The target was a bacterial acyl carrier protein.

Target sequence: MSSVESVKIEVFSQISQQLENSSLIVTDDMPLIGGGSVLDSMKLVGLCLALEDKATEIGFDFDWTSDAAMSRSRSMFRTAGSLAAEFISQMESKI

Starting minibinder sequence: SIYVRIFARLFEHYAELLGDSRAAFLIAFFEAIGIIEEVLEAEREAEGGTEAALRRYKRKRRELLSEVHREGVKIMNEYVARKRAQQ

Everything said here about structures and binding comes from computed predictions, not from measurements.

## Candidate 1

Arg62→Lys/His69→Ser was predicted to be deleterious relative to the starting design, which served as the parent. Both swaps lay on binder helix 3, where Arg62 had formed a salt bridge with target Asp53. His69 had hydrogen-bonded to the backbone of target Met42 and rested against Val45 and Leu49. Serine is probably too short to do the same, but the model could not place this candidate reliably, and neither swap was tested alone.

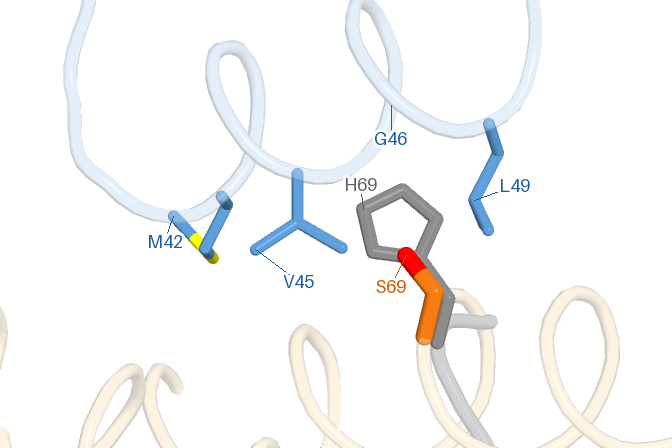
His69→Ser laid onto the parent's pose, with the old side chain gray, the new one orange, and target Met42, Val45, Gly46 and Leu49 blue. Dashes in these pictures mark polar contacts in a single prediction; the text counts only contacts that most of the models share.

## Candidate 2

With Phe29→Ile/His69→Val, the binder was less likely to bind, by the model. Phe29, on helix 2, had lain against target Val45 and Trp64, sharing Val45 with binder His69. No dependable pose emerged. Both rings gave way to shorter, β-branched side chains, which may have covered this hydrophobic surface poorly, and valine's side chain cannot hydrogen-bond.

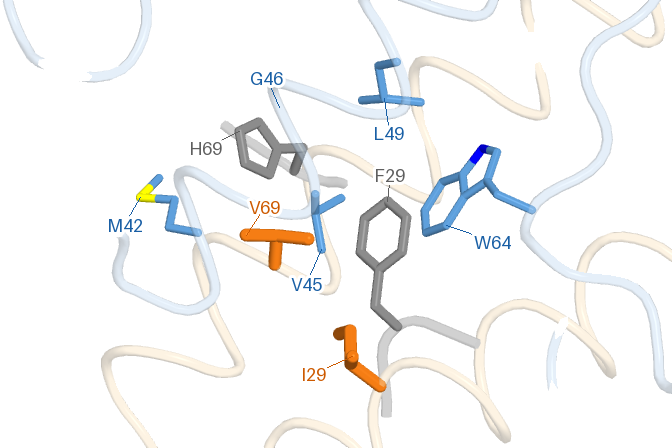
Phe29→Ile/His69→Val beside target Met42, Val45, Leu49 and Trp64.

## Candidate 3

The prediction for Lys58→Leu/Glu63→Arg, both on helix 3, was deleterious. Leucine could not keep the salt bridge from binder Lys58 to target Asp61, whereas Glu63 had no consistent partner on the target. The lost charge pair was the simpler explanation, although the candidate's placement was too uncertain to confirm it.

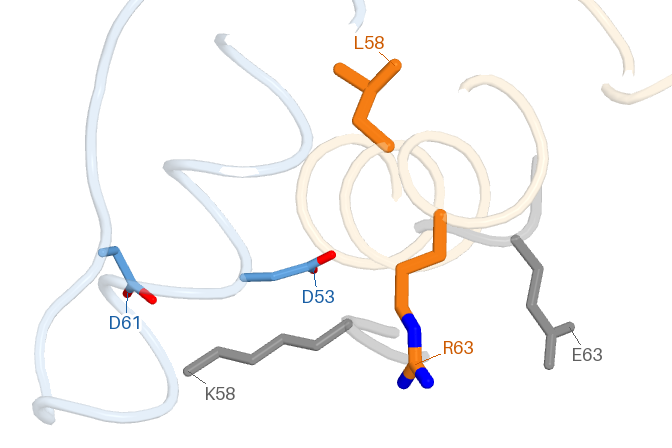
Lys58→Leu/Glu63→Arg laid onto the parent's pose, near target Asp53 and Asp61.

## Candidate 4

Phe30→Leu/His69→Tyr was predicted to be neutral, and the parent was kept. On helix 2, Leu30 held on to target Trp64 while trading Met70 for Thr65. Tyr69 preserved the hydrogen bond to the target's Met42 backbone and lay against Met42, Val45, Gly46 and Leu49. Another ring with a hydrogen-bond donor thus appeared able to stand in for histidine.

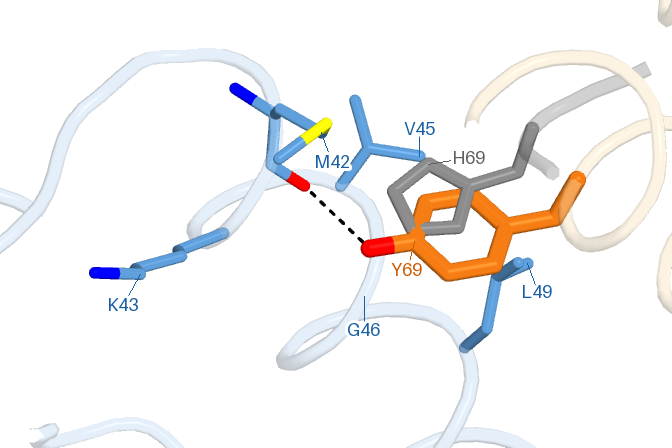
His69→Tyr among target Met42, Val45, Gly46 and Leu49.

## Candidate 5

By the model, Leu26→Ser/Glu37→Thr made binding less likely. On helix 2, Leu26 had sat against target Ser41, and Glu37 had only grazed target Thr65. The candidate had no trustworthy pose, and these modest contacts did not explain why. Serine and threonine both favor helices less than the residues they replaced, which may have contributed.

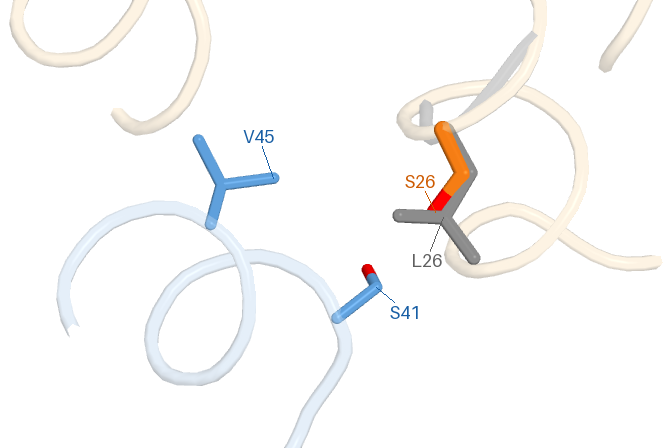
Leu26→Ser laid onto the parent's pose, next to target Ser41 and Val45.

## Candidate 6

Phe30→Tyr/Ser66→Arg was predicted to be strongly beneficial, and this candidate became the parent. Ser66, on helix 3, had made no lasting contact. Arg66 reached target Leu49, lying against it and hydrogen-bonding to its backbone, and formed a salt bridge with target Asp53. Tyr30 kept the earlier ring's contacts with target Trp64 and Met70.

Arginine's long stem and charged tip suit a spot where hydrophobic surface meets acidic residues. The new contacts therefore pointed to position 66, though the paired swaps left the credit unresolved.

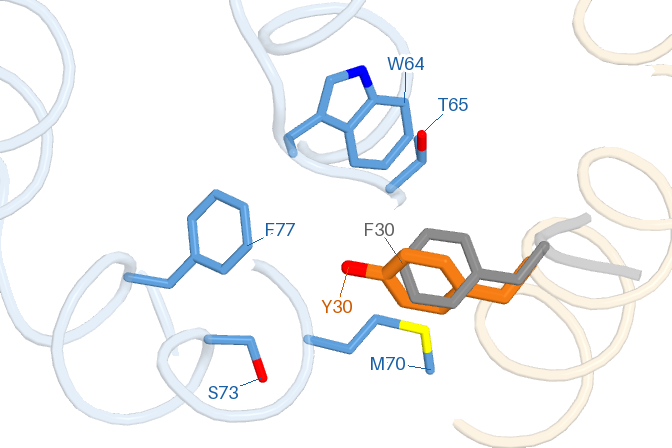
Phe30→Tyr with target Trp64, Thr65, Met70, Ser73 and Phe77.

## Candidate 7

Against the new parent, His69→Tyr/Met76→Arg was predicted to be deleterious. Tyr69 made the same contacts as in candidate 4, and Arg76, farther along helix 3, leaned on target Met42 as methionine had. Elsewhere, binder Arg66 gained a salt bridge with target Glu52, while binder Phe25 lost touch with target Ser41. These mixed changes gave no clear cause.

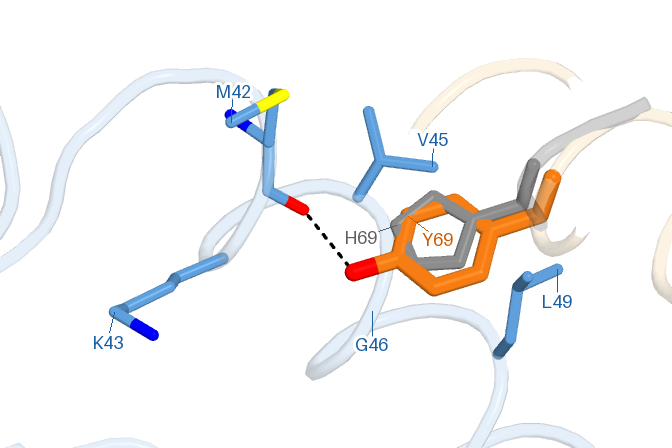
His69→Tyr facing target Met42, Lys43, Val45, Gly46 and Leu49.

## Candidate 8

Leu26→Ser/Arg62→Lys left the binder far less likely to bind, by the model, with no reliable pose. In the parent, Leu26 only brushed target Ser41 and Val45, while Arg62 paired with target Asp53. Lysine keeps the charge but lacks arginine's reach and broad hydrogen-bonding tip. Each swap had already appeared in a deleterious pair, so either could have been responsible.

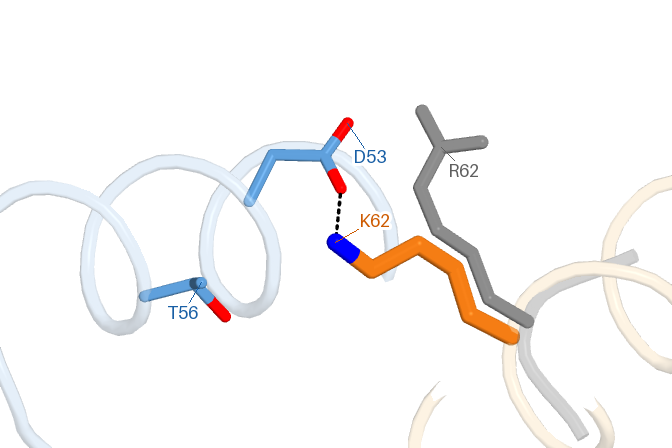
Arg62→Lys near target Asp53 and Thr56.

## Candidate 9

The model rated Glu37→Trp/Met76→Ser deleterious. Trp37 found no stable contact in place of glutamate's light touch on target Thr65, and Ser76 scarcely reached target Met42. Binder Tyr30 gained a hydrogen bond to the target's Trp64 backbone, and binder Arg66 a salt bridge with target Glu52. Reduced cover over Met42 plausibly outweighed these gains, although the tryptophan may also have carried a cost.

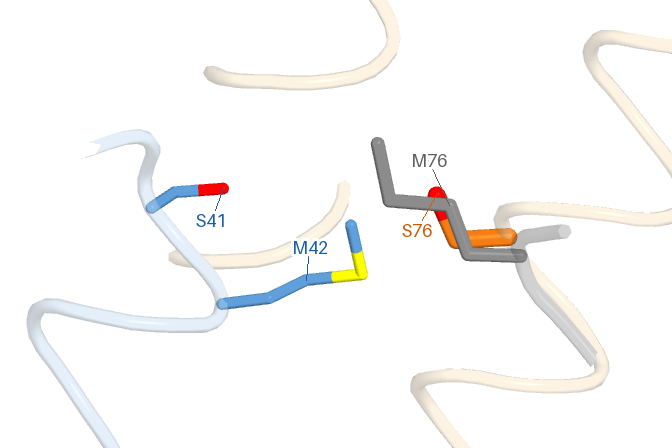
Met76→Ser beside target Ser41 and Met42.

## Candidate 10

With Arg22→Tyr/Met76→Phe, the binder was more likely to bind, by the model, and both swaps were carried forward. Tyr22, on helix 2, kept the contact with target Asp40 and the hydrogen bond from its own backbone to target Ser41. Phe76 took over the contact with target Met42. The unchanged partners did not explain the gain, though aromatic rings often sit well against methionine.

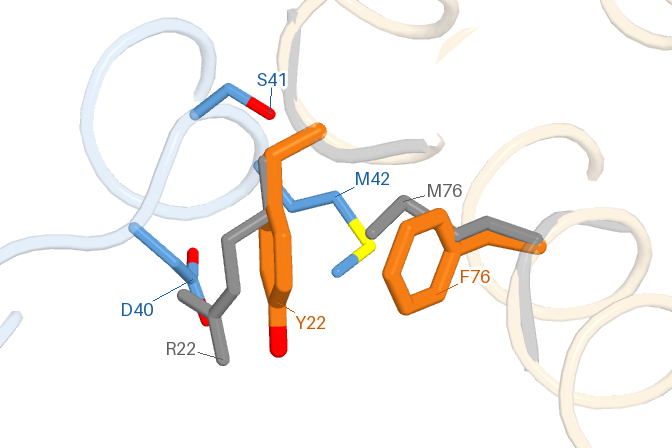
Arg22→Tyr/Met76→Phe around target Asp40, Ser41 and Met42.

## Candidate 11

Phe29→Ala/Ile33→Lys, both on helix 2, was predicted to be strongly deleterious. Ala29 lost target Trp64 and retained only a faint contact with Val45. Lys33 still lay against target Trp64 and Thr65, as isoleucine had, and added a hydrogen bond to Thr65. A gap left by the missing ring seemed the likeliest cause, but a charge beside the hydrophobic patch could have added to it.

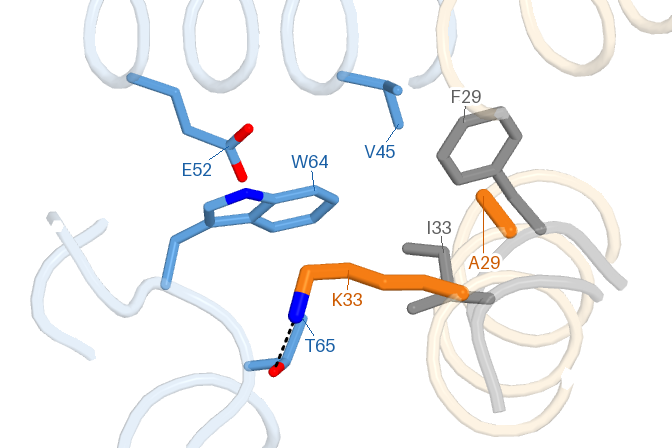
Phe29→Ala/Ile33→Lys with target Val45, Glu52, Trp64 and Thr65.

## Candidate 12

After Arg61→His/His69→Asn, the model found binding far less likely and could not settle on a pose. Arg61, on helix 3, had formed a salt bridge with target Glu52, which a shorter, mostly uncharged histidine would struggle to keep. Asn69 could still donate a hydrogen bond in principle, but offered no ring to cover target Val45 and Leu49. Either loss may have mattered.

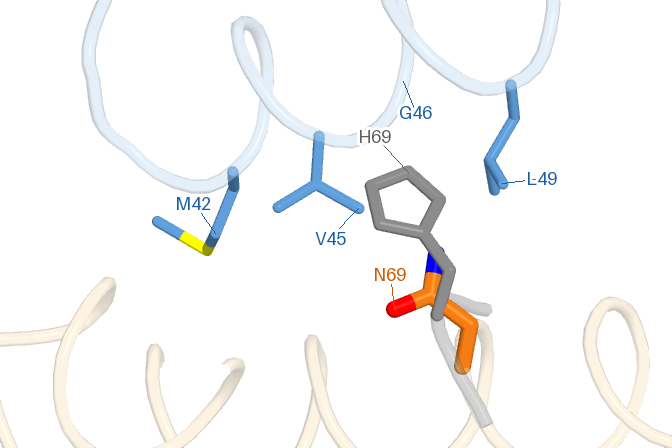
His69→Asn laid onto the parent's pose, by target Met42, Val45, Gly46 and Leu49.

## Candidate 13

The prediction for Ile33→Phe/His69→Ser was strongly deleterious. No credible placement was found, so only the parent's contacts offered clues. Phe33 may have crowded target Trp64 and Thr65, while Ser69 probably gave up the packing on target Val45 and Leu49. Every candidate without a ring at binder position 69 had fallen behind its parent, though always alongside another swap.

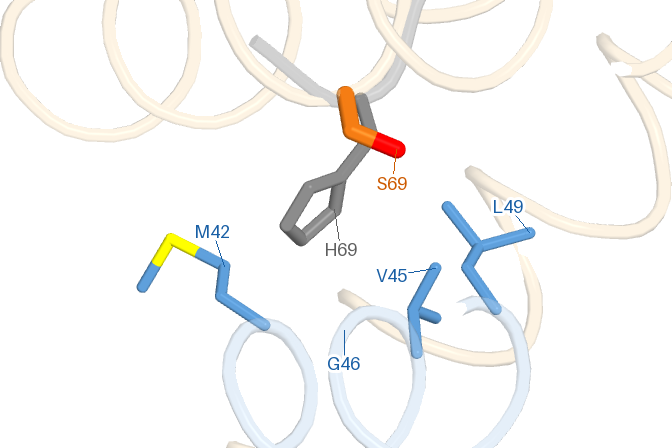
His69→Ser laid onto the parent's pose, opposite target Met42, Val45, Gly46 and Leu49.

## Candidate 14

Phe29→Met/Glu37→Asn left the binder about as likely to bind, by the model, and was not adopted. Met29 stayed against target Val45 but lost Trp64, and Asn37 skimmed target Thr65 much as glutamate had. Beside the alanine and isoleucine candidates, this suggested that position 29 needed hydrophobic bulk of suitable reach and shape over Val45, more than a ring as such.

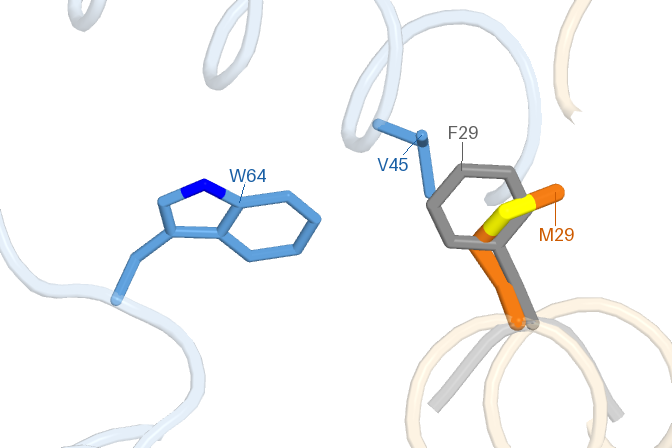
Phe29→Met near target Val45 and Trp64.

## Candidate 15

The model rated Phe25→Trp/Phe76→Ile neutral, so the parent stayed. Trp25, on helix 2, covered target Ser41, Met42 and Val45 just as phenylalanine had, and Ile76 remained against Met42. Both binder positions seemed to accept another sizable hydrophobic side chain, unless opposing effects had cancelled.

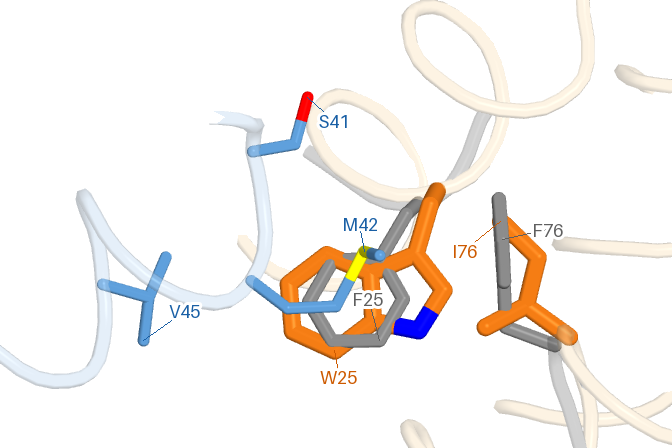
Phe25→Trp/Phe76→Ile beside target Ser41, Met42 and Val45.

## Candidate 16

Tyr22→Asp/Ile33→Ala was predicted to be beneficial and gave the new parent. Asp22 kept its backbone hydrogen bond to target Ser41, settled against that residue, and added hydrogen bonds to its backbone and side chain. Aspartate is well suited to accepting such bonds near the start of a helix, which may have offset the like charge of nearby target Asp40.

Ala33 lost target Trp64 and hardly met Thr65, while binder Arg61 gained a hydrogen bond to Thr65. The smaller residue may have made room for it, so either swap could have contributed.

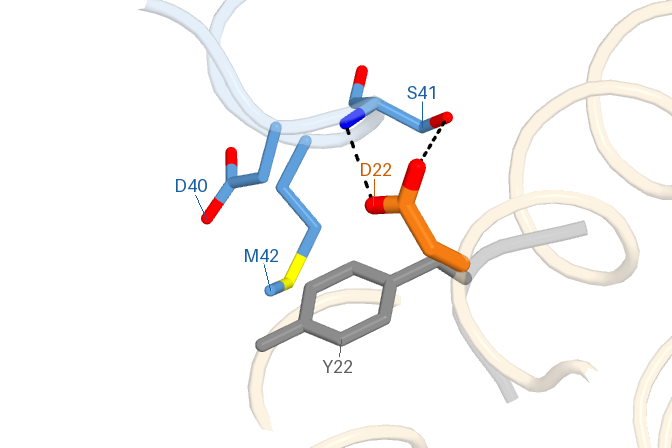
Tyr22→Asp with target Asp40, Ser41 and Met42.

## Candidate 17

Glu45→Asp/Phe76→Arg was neutral in the prediction and was not carried forward. Binder position 45, on helix 2, had no persistent target contact with either side chain. Arg76 lay against target Met42 as phenylalanine had, presumably through its aliphatic stem. This argued against blaming arginine alone for candidate 7.

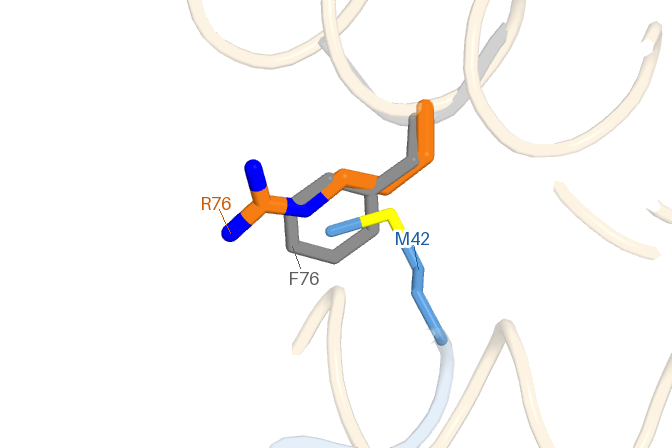
Phe76→Arg next to target Met42.

## The best design

Candidate 16 ranked highest and was far more likely to bind than the starting design, by the model. Relative to that start, it carried Arg22→Asp/Phe30→Tyr/Ile33→Ala/Ser66→Arg/Met76→Phe.

Final sequence: SIYVRIFARLFEHYAELLGDSDAAFLIAFYEAAGIIEEVLEAEREAEGGTEAALRRYKRKRRELLREVHREGVKIFNEYVARKRAQQ

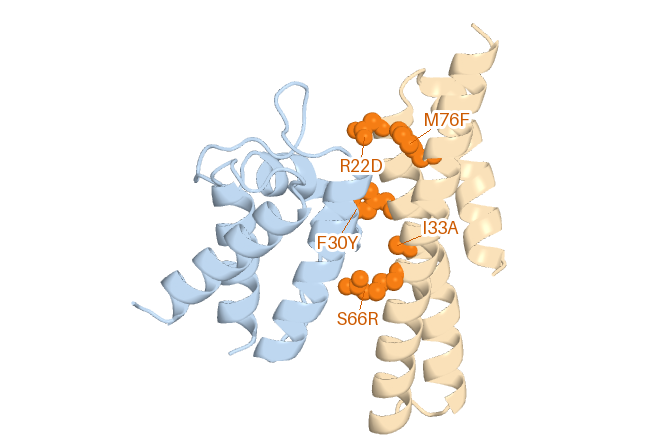
The whole final complex, with the target pale blue, the binder pale orange, and side chains that differ from the start as orange spheres.

## What the target wants from a binder

The predictions favored hydrophobic cover over target Met42, Val45, Leu49 and Trp64, supplied by binder Phe25, Phe29 and Tyr30 on helix 2 and Leu65, Val73 and Phe76 on helix 3. Trp25, Met29, and isoleucine or arginine at 76 each appeared in neutral pairs. At binder position 69, the model preferred a ring able to hydrogen-bond to the target's Met42 backbone: histidine, or less consistently tyrosine.

Around this core, the predictions favored positive residues facing the target's acidic ones, with binder Lys58 at Asp61, Arg61 at Glu52, and Arg62 and Arg66 at Asp53. The best design also paired a short hydrogen-bond acceptor at binder position 22, facing target Ser41, with a small residue at 33.

Since all swaps came in pairs, the warnings are inferences. The predictions argued against removing the ring at binder position 69, placing alanine or isoleucine at 29, shrinking 26 or 76 to serine, and disturbing the salt bridges at 58, 61 and 62, even with lysine at 62.